The target is a type III secretion system chaperone from Succinivibrio.

Target sequence: MNAQELIKELGSNLGLELEFSEEHTCALKFGEVTVFFEEYEDKLYLICELGSSVGKEDLFPHLLSENYLGRATANAVLSHDEIKSEFMLHLILQQNITYQQFERILDNFVYTAKKYKNKLTSENMTEIEHEDNLLQVAVLKA

Starting nanobody, numbered sequentially rather than by an antibody scheme: QVQLQESGGGLVQPGGSLRLSCAASGTTQPLEGGGWYRQAPGKERELVASILASGLKVYAESVEGRFTISRDNVKNTLYLQMNSLKPEDTAMYYCRDNDGRSWGQGTQVTVSS

Backbone model:
Amino acid sequence: MNAQELIKELGSNLGLELEFSEEHTCALKFGEVTVFFEEYEDKLYLICELGSSVGKEDLFPHLLSENYLGRATANAVLSHDEIKSEFMLHLILQQNITYQQFERILDNFVYTAKKYKNKLTSENMTEIEHEDNLLQVAVLKA
Amino acid sequence: QVQLQESGGGLVQPGGSLRLSCAASGTTQPLEGGGWYRQAPGKERELVASILASGLKVYAESVEGRFTISRDNVKNTLYLQMNSLKPEDTAMYYCRDNDGRSWGQGTQVTVSS
Repeated sequence: MNAQELIKELGSNLGLELEFSEEHTCALKFGEVTVFFEEYEDKLYLICELGSSVGKEDLFPHLLSENYLGRATANAVLSHDEIKSEFMLHLILQQNITYQQFERILDNFVYTAKKYKNKLTSENMTEIEHEDNLLQVAVLKA
Repeated sequence: QVQLQESGGGLVQPGGSLRLSCAASGTTQPLEGGGWYRQAPGKERELVASILASGLKVYAESVEGRFTISRDNVKNTLYLQMNSLKPEDTAMYYCRDNDGRSWGQGTQVTVSS
């Protein structure tokens, strides 16, 4: 199925009339995660904003490490939108996937987005409390 | 051939709660996904909440944060937990399976002081 067919089928299964705008985009909110869908050059992009990067530039090396081989990100890509000062997650979908494959990919993308939204906003909480046998705590500073 | 039966509607005060149930019968296959819709007098039927086979959920903006859709695949039942009810939530509530071929009979929800 192409991008337009996948989005229409998603809408049908949700009971919504879902289609791309004239800018070739649309969006759905799944709990705290808003997924933007973009059609570009016959590909479907899944896009999510993960939160503000203001004062969190020290996290950039960690985000690069998370991208290594795509394993931690379920093949999605972490990036930084410098203009908006936002951490971003995106995934580029291959053509000719089934709707069932698309729904599984979308579910994994939403799960990954939730994970990184929590991780990028709760780094200070990890700094505050650390127990067990650790003698030193690694602290990420803004 | 699948038959859907809604229950749990009734009269409730503003700020109250109700839990709607939609039981599927006439099949041994579980509901993979479905939705809750509502229709107020003189208005078109509108989507309230939907759940995909994967478990992803979508809500109408007017009910987000107040209503929760869920499903129990063992009981083959779709639920709608309705909290902080408002008079504008007054409607006949229907469930539907994910392919849109089956509808229930509806259950009335009335929110009035």

All structures and effects described here come from computation, and none has been measured by experiment.

## Ser50Asn and Ser54Asp

In the binder's CDR2, Ser50 rests on target Leu14 and hydrogen-bonds to its backbone, while Ser54 hydrogen-bonds to target Glu103 and lies against Asp107. When binding is examined for the Ser50Asn/Ser54Asp variant, the prediction is a large loss relative to the starting design, which remains the template for further substitutions. No reliable bound arrangement emerges. Aspartate may be repelled by the two acidic target residues, although asparagine could also crowd Leu14.

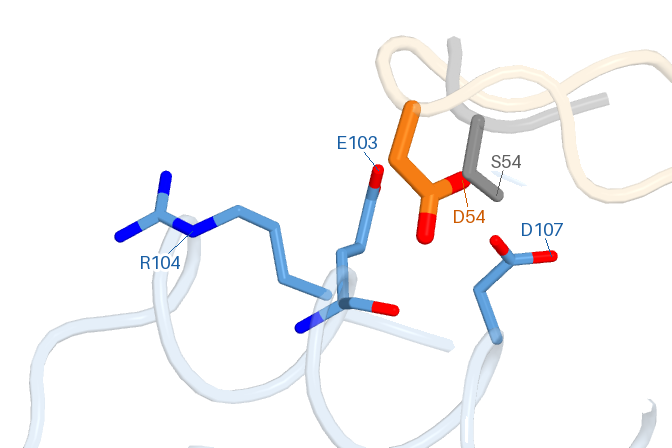
Ser54Asp near target Glu103, Arg104 and Asp107, with the old side chain gray, the new one orange and target residues blue. The close-ups each come from a single predicted structure, whose polar contacts are dashed; the text follows the consensus of the predictions, so the two can differ.

## Ser54Asp, Leu56Ala and Arg96Asn

Binder Leu56 lies against target Phe30, Leu106, Asp107 and Val110, whereas Arg96 in CDR3 only grazes target Ser12 and Gly15. Combined with Ser54Asp, the substitutions Leu56Ala and Arg96Asn probably make binding far looser, according to the model. The complex cannot be placed with confidence. Besides the possible charge repulsion, alanine would leave a largely hydrophobic patch poorly covered.

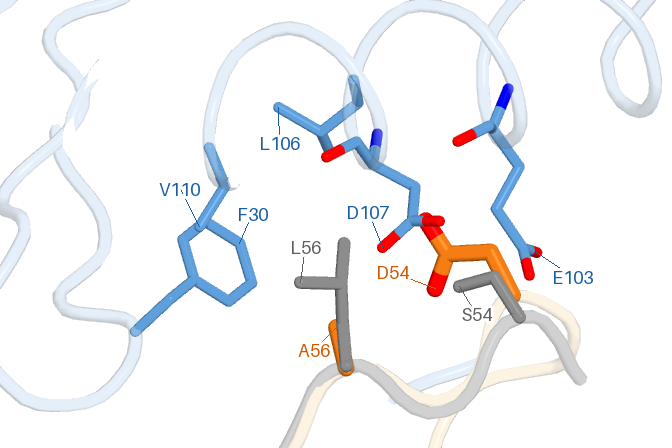
Leu56Ala and Ser54Asp, overlaid on the earlier pose, with target Phe30, Glu103, Leu106, Asp107 and Val110.

## Ser50Gly, Leu52Ile and Ala53Val

Near Ser50, binder Leu52 contacts target Asn13, Leu14 and Glu103, and the backbone of Ala53 hydrogen-bonds to Glu103. With Ser50Gly, Leu52Ile and Ala53Val on the binder, predicted binding falls sharply. The binding mode becomes uncertain. Glycine removes a hydroxyl, and two β-branched residues may distort the loop, but their effects cannot be separated.

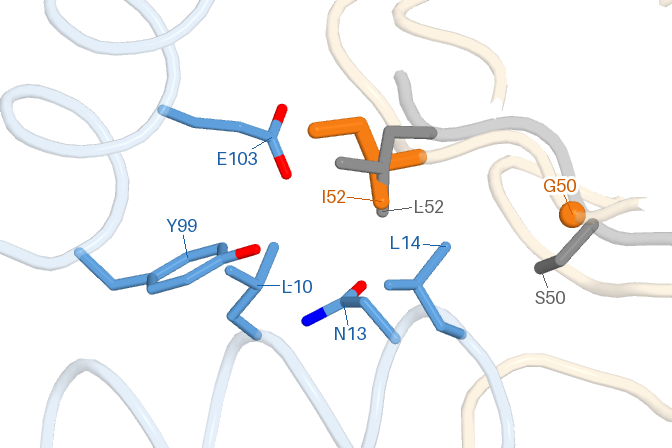
Leu52Ile and Ser50Gly with target Leu10, Asn13, Leu14, Tyr99 and Glu103.

## Lys57Trp

Consider Lys57Trp, at a CDR2 position that only brushes target Lys29 and Phe30. It is predicted to hurt binding severely. Tryptophan does settle against target Phe30 and Gly31, so the contacts do not explain the loss, and added contact is evidently no guarantee of improvement.

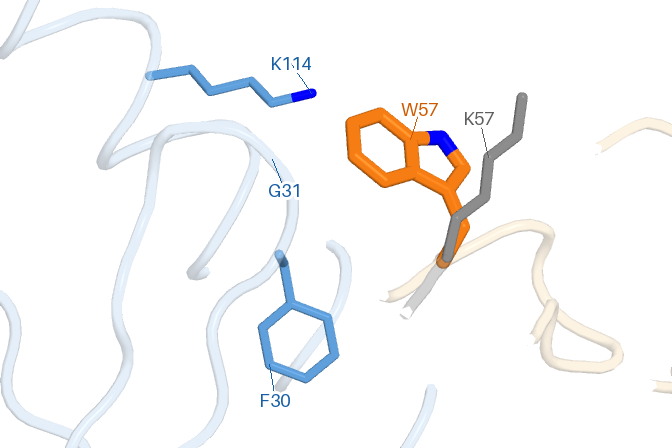
Lys57Trp with target Phe30, Gly31 and Lys114.

## Lys57Leu

Should the same peripheral lysine be replaced through Lys57Leu, the target is expected to be held much more weakly. Leucine scarcely reaches target Phe30 and Gly31, and the binder shifts. Its Ser50 loses hold of target Leu14, while its Tyr37 and Asn98 gain hydrogen bonds to the backbones of Leu14 and Asn13, respectively. Lysine may therefore help position the binder indirectly.

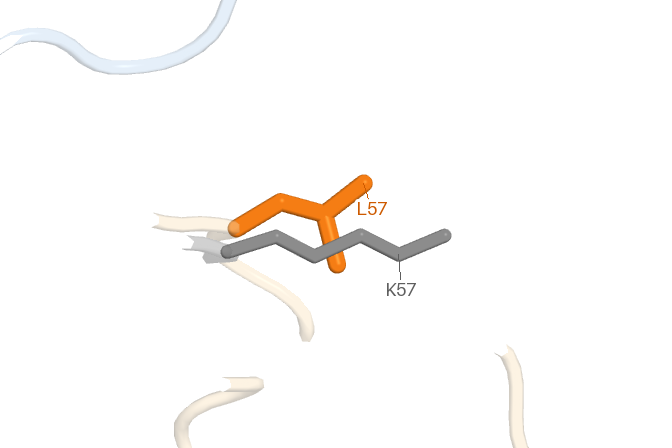
Lys57Leu, with no target residue near enough to be drawn.

## Val58Met

Binder Val58 in CDR2 sits against target Leu14 and Phe30. The Val58Met form is predicted to grip the target about as tightly as the template and is not retained. Methionine additionally reaches target Leu16 and Leu28, but binder Leu56 loses contact with Asp107, and framework Glu64 loses its packing and salt bridge with target Lys29. These changes may cancel out.

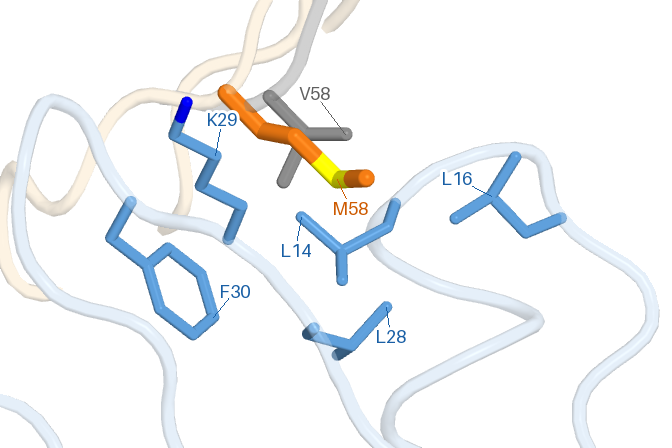
Val58Met among target Leu14, Leu16, Leu28, Lys29 and Phe30.

## Ser50Ala and Leu56Phe

The Ser50Ala/Leu56Phe variant alters the binder's serine at target Leu14 and its leucine beside Phe30, Leu106 and Val110. The computed result is a large loss of binding, with no dependable model of the complex. Alanine cannot make the side-chain hydrogen bond, and phenylalanine may be too bulky; either could be responsible.

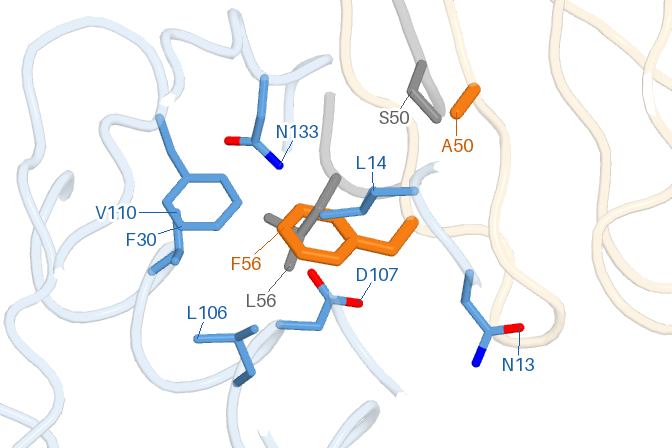
Leu56Phe and Ser50Ala with target Asn13, Leu14, Phe30, Leu106, Asp107 and Val110.

## Asn98Gln

Asn98 in the binder's CDR3 makes only marginal contact with target Ser12 and Asn13. Asn98Gln is predicted to bind more tightly and becomes the template. Glutamine packs against Asn13, although binder Glu64 no longer packs against target Lys29. The extra methylene probably lets the same polar amide reach a surface that asparagine nearly misses.

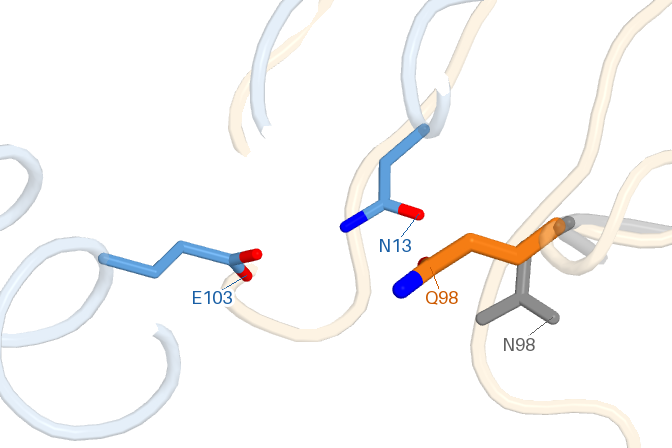
Asn98Gln with target Asn13 and Glu103.

## Lys57Leu with Gln98 present

In the new template, binder Lys57 lightly touches target Lys29, Phe30 and Gly31. With Lys57Leu on this background, modelled binding is again far down, and no credible pose is found. The repetition suggests that the lysine matters more than its sparse contacts imply.

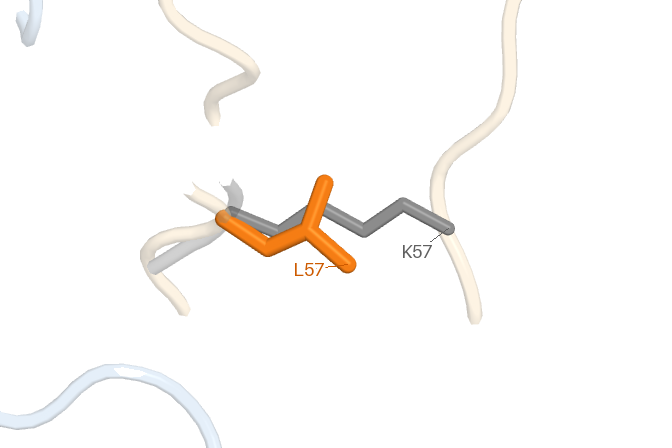
Lys57Leu overlaid on the earlier pose, with no target residue close enough to show.

## Leu52Ala and Ala53Arg

The next pair, Leu52Ala and Ala53Arg, changes the binder leucine spanning target Asn13, Leu14 and Glu103 and the alanine whose backbone binds Glu103. It is predicted to harm binding greatly, and the binder's placement is unresolved. Arginine could in principle pair with the glutamate, but its bulk or the lost leucine packing may outweigh any attraction.

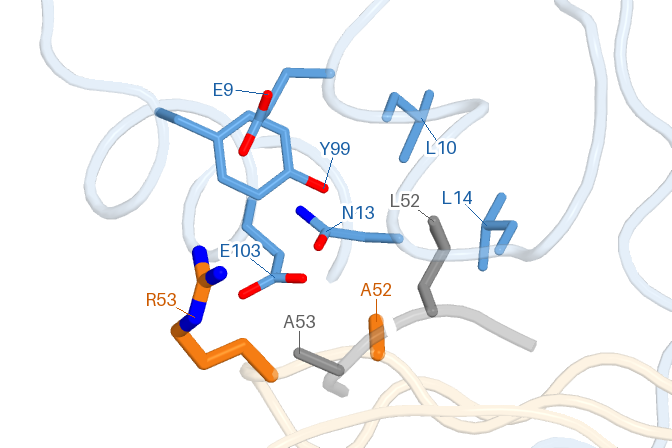
Leu52Ala and Ala53Arg with target Glu9, Leu10, Asn13, Leu14, Tyr99 and Glu103.

## Leu52Ile, Ser54Ile and Leu56Asp

Binder Leu52, Ser54 and Leu56 together cover the target from Leu14 to the helix bearing Glu103 and Val110. Should Leu52Ile, Ser54Ile and Leu56Asp be adopted, the predicted hold is far weaker. No convincing complex forms in the model. Among several plausible causes, aspartate would put a charge on hydrophobic surface beside target Asp107.

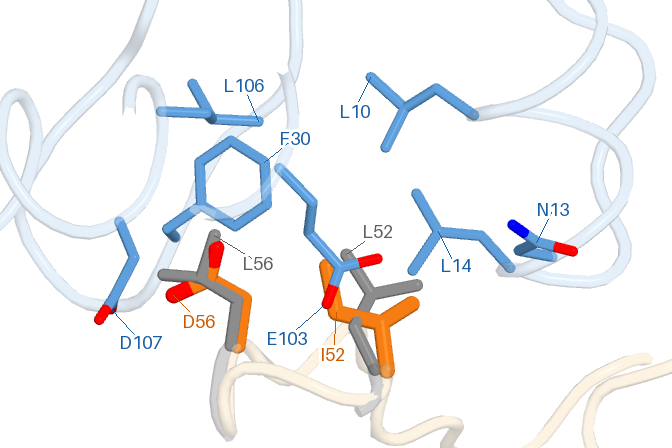
Leu56Asp and Leu52Ile, overlaid on the earlier pose, with target Asn13, Leu14, Phe30, Glu103, Leu106 and Asp107.

## Gly33Ala and Val58Tyr

Binder Gly33 in CDR1 has no persistent target contact, while Val58 touches target Leu14 and Phe30. The Gly33Ala/Val58Tyr form is predicted to grip more tightly, and both substitutions enter the template. Alanine meets target Asn13, and tyrosine adds Leu16 to the valine's contacts. Both plausibly fill unused space, though neither is tested alone, and methionine also reached Leu16 without a net benefit.

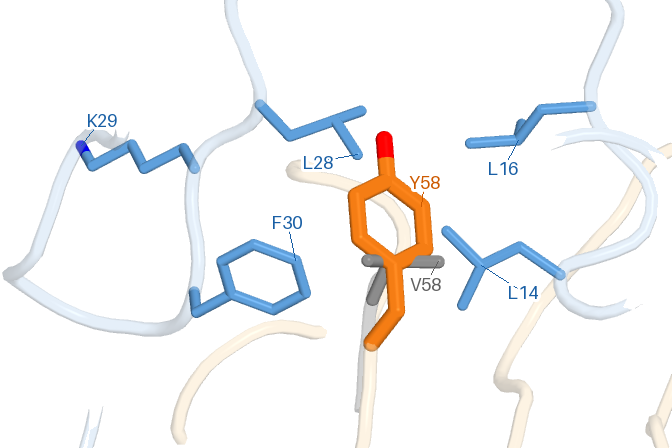
Val58Tyr among target Leu14, Leu16, Leu28, Lys29 and Phe30.

## Gln29Asp and Ala53Ser

Binder Gln29 in CDR1 makes no lasting contact, and Ala53 binds target Glu103 through its backbone. For the Gln29Asp/Ala53Ser variant, the prediction is a loss of binding, and the template stands. Aspartate likewise stays clear of the target, and serine keeps only the backbone bond. The contacts offer no explanation for the decline.

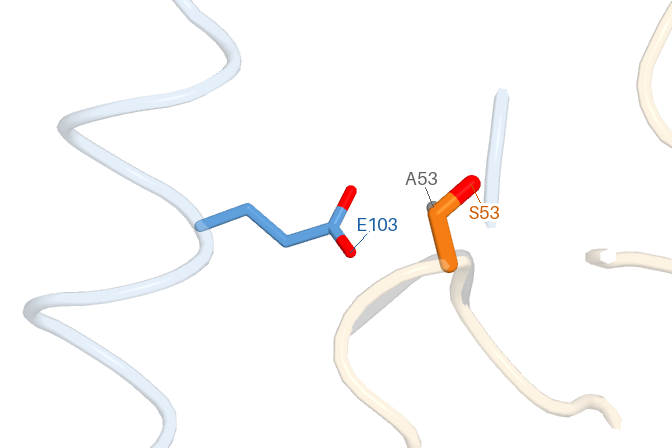
Ala53Ser beside target Glu103.

## Ala53Ser, Ser54Thr and Asp99Lys

Binder Ala53 and Ser54 both engage target Glu103, whereas Asp99 in CDR3 has no stable partner. Ala53Ser, Ser54Thr and Asp99Lys together give predicted binding tighter than the template's, and all are carried forward. Ser53 now adds a side-chain hydrogen bond to Glu103. Thr54 gives up that kind of bond but keeps the backbone bond and the packing against Glu103 and Asp107. Lys99 forms a salt bridge with target Glu9. The charge reversal is a plausible contributor, particularly as Ala53Ser also appeared in a variant predicted to be weaker, but no substitution is isolated.

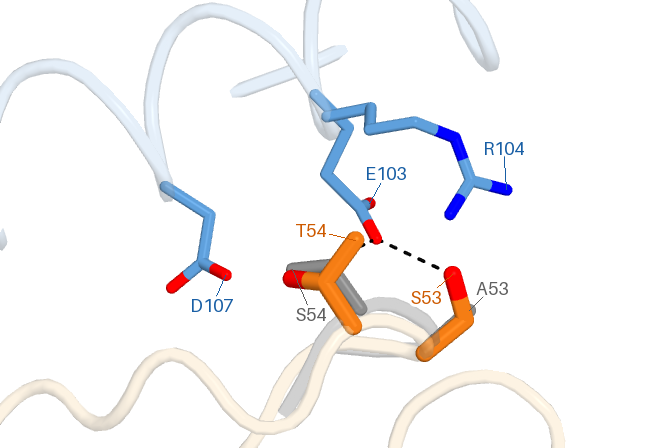
Ser54Thr and Ala53Ser with target Glu103, Arg104 and Asp107.

## Leu56Arg and Lys57Met

Binder Leu56 now rests on target Phe30, Leu106 and Val110, and Lys57 skims Phe30. With Leu56Arg and Lys57Met, computed binding drops steeply. Arginine gains a salt bridge to target Asp107 and a hydrogen bond to its backbone but loses Leu106, while methionine remains peripheral. The polar gains may not repay the lost hydrophobic fit, although removing Lys57 could itself account for the result.

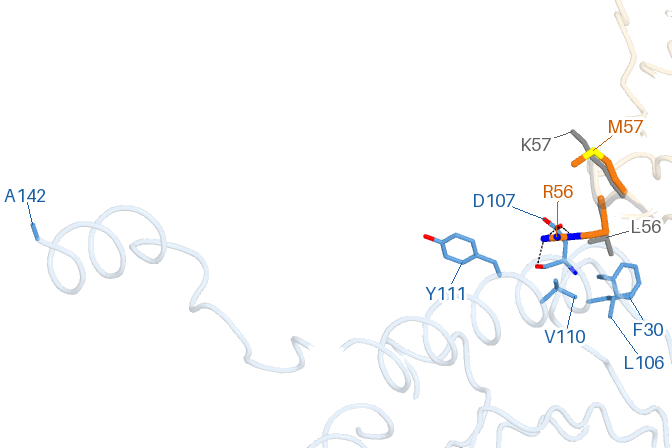
Leu56Arg and Lys57Met with target Phe30, Leu106, Asp107, Val110 and Tyr111.

## Leu52Met, Ser53Gln and Thr54Gly

Leu52Met, Ser53Gln and Thr54Gly replace the three binder residues gathered around target Glu103. They are predicted to hurt binding badly. Methionine trades target Asn13 for Leu10, glutamine lacks the serine's side-chain hydrogen bond, and glycine loses the packing against Glu103 and Asp107. Both backbone bonds persist, which suggests that they are insufficient without well-fitted side chains.

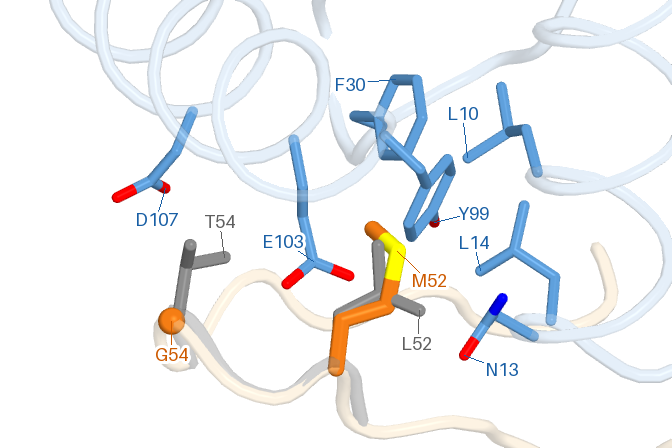
Leu52Met and Thr54Gly with target Leu10, Asn13, Leu14, Glu103 and Asp107.

## Leu52Asn

Leu52Asn changes only the binder leucine lying against target Asn13, Leu14 and Glu103. Should it be adopted, the target is expected to be held far more weakly. No trustworthy pose remains. Asparagine resembles leucine in shape but is polar, so this position probably depends on hydrophobic packing.

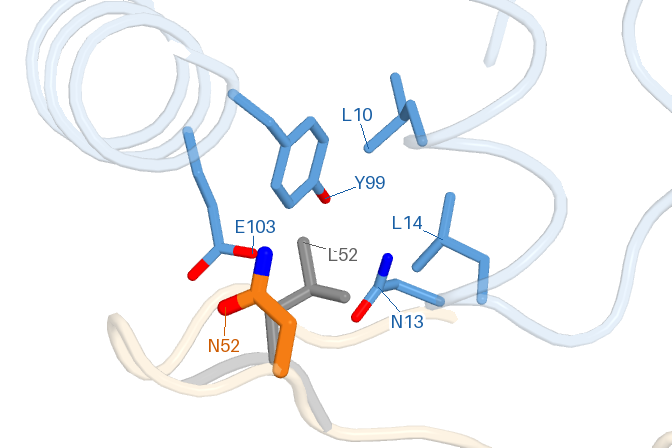
Leu52Asn, overlaid on the earlier pose, with target Leu10, Asn13, Leu14, Tyr99 and Glu103.

## What the target asks of a binder

The best design carries Gly33Ala, Ala53Ser, Ser54Thr, Val58Tyr, Asn98Gln and Asp99Lys. It is predicted to bind far better than the starting nanobody, with a confidently modelled interface.

Final sequence: QVQLQESGGGLVQPGGSLRLSCAASGTTQPLEAGGWYRQAPGKERELVASILSTGLKYYAESVEGRFTISRDNVKNTLYLQMNSLKPEDTAMYYCRDQKGRSWGQGTQVTVSS

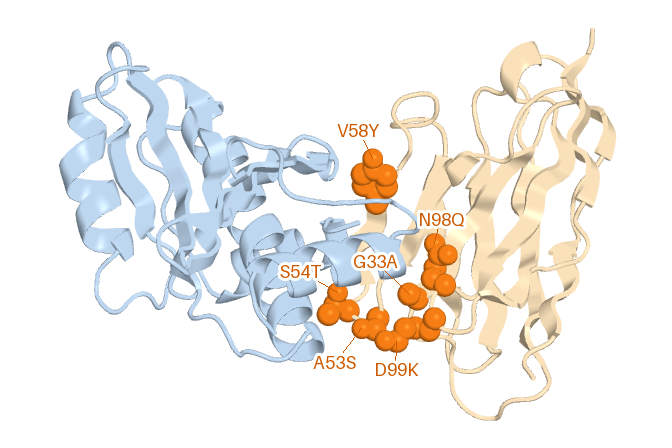
The final complex, with the target pale blue, the binder pale orange and side chains that differ from the start as orange spheres.

The predictions favor an interface carried by CDR2. Binder Leu52 covers target Leu14, Leu56 covers Phe30, Leu106 and Val110, and Tyr58 joins framework Leu47 against Leu16. Small hydroxyl-bearing residues suit positions 50, 53 and 54, where Ser50 binds the backbone of target Leu14 and Ser53 and Thr54 hold Glu103. Around this core, the favored design places Ala33 and Gln98 against target Asn13, with Gln98 also bonding to the Leu14 backbone, and a positive Lys99 opposite target Glu9.

The predictions argue against a polar residue at binder position 52 and hydrophobic replacements for Lys57, despite its slight contact. Replacing Ser50 or Leu56, or putting aspartate at position 54, is also disfavored, though that evidence comes only from combined substitutions.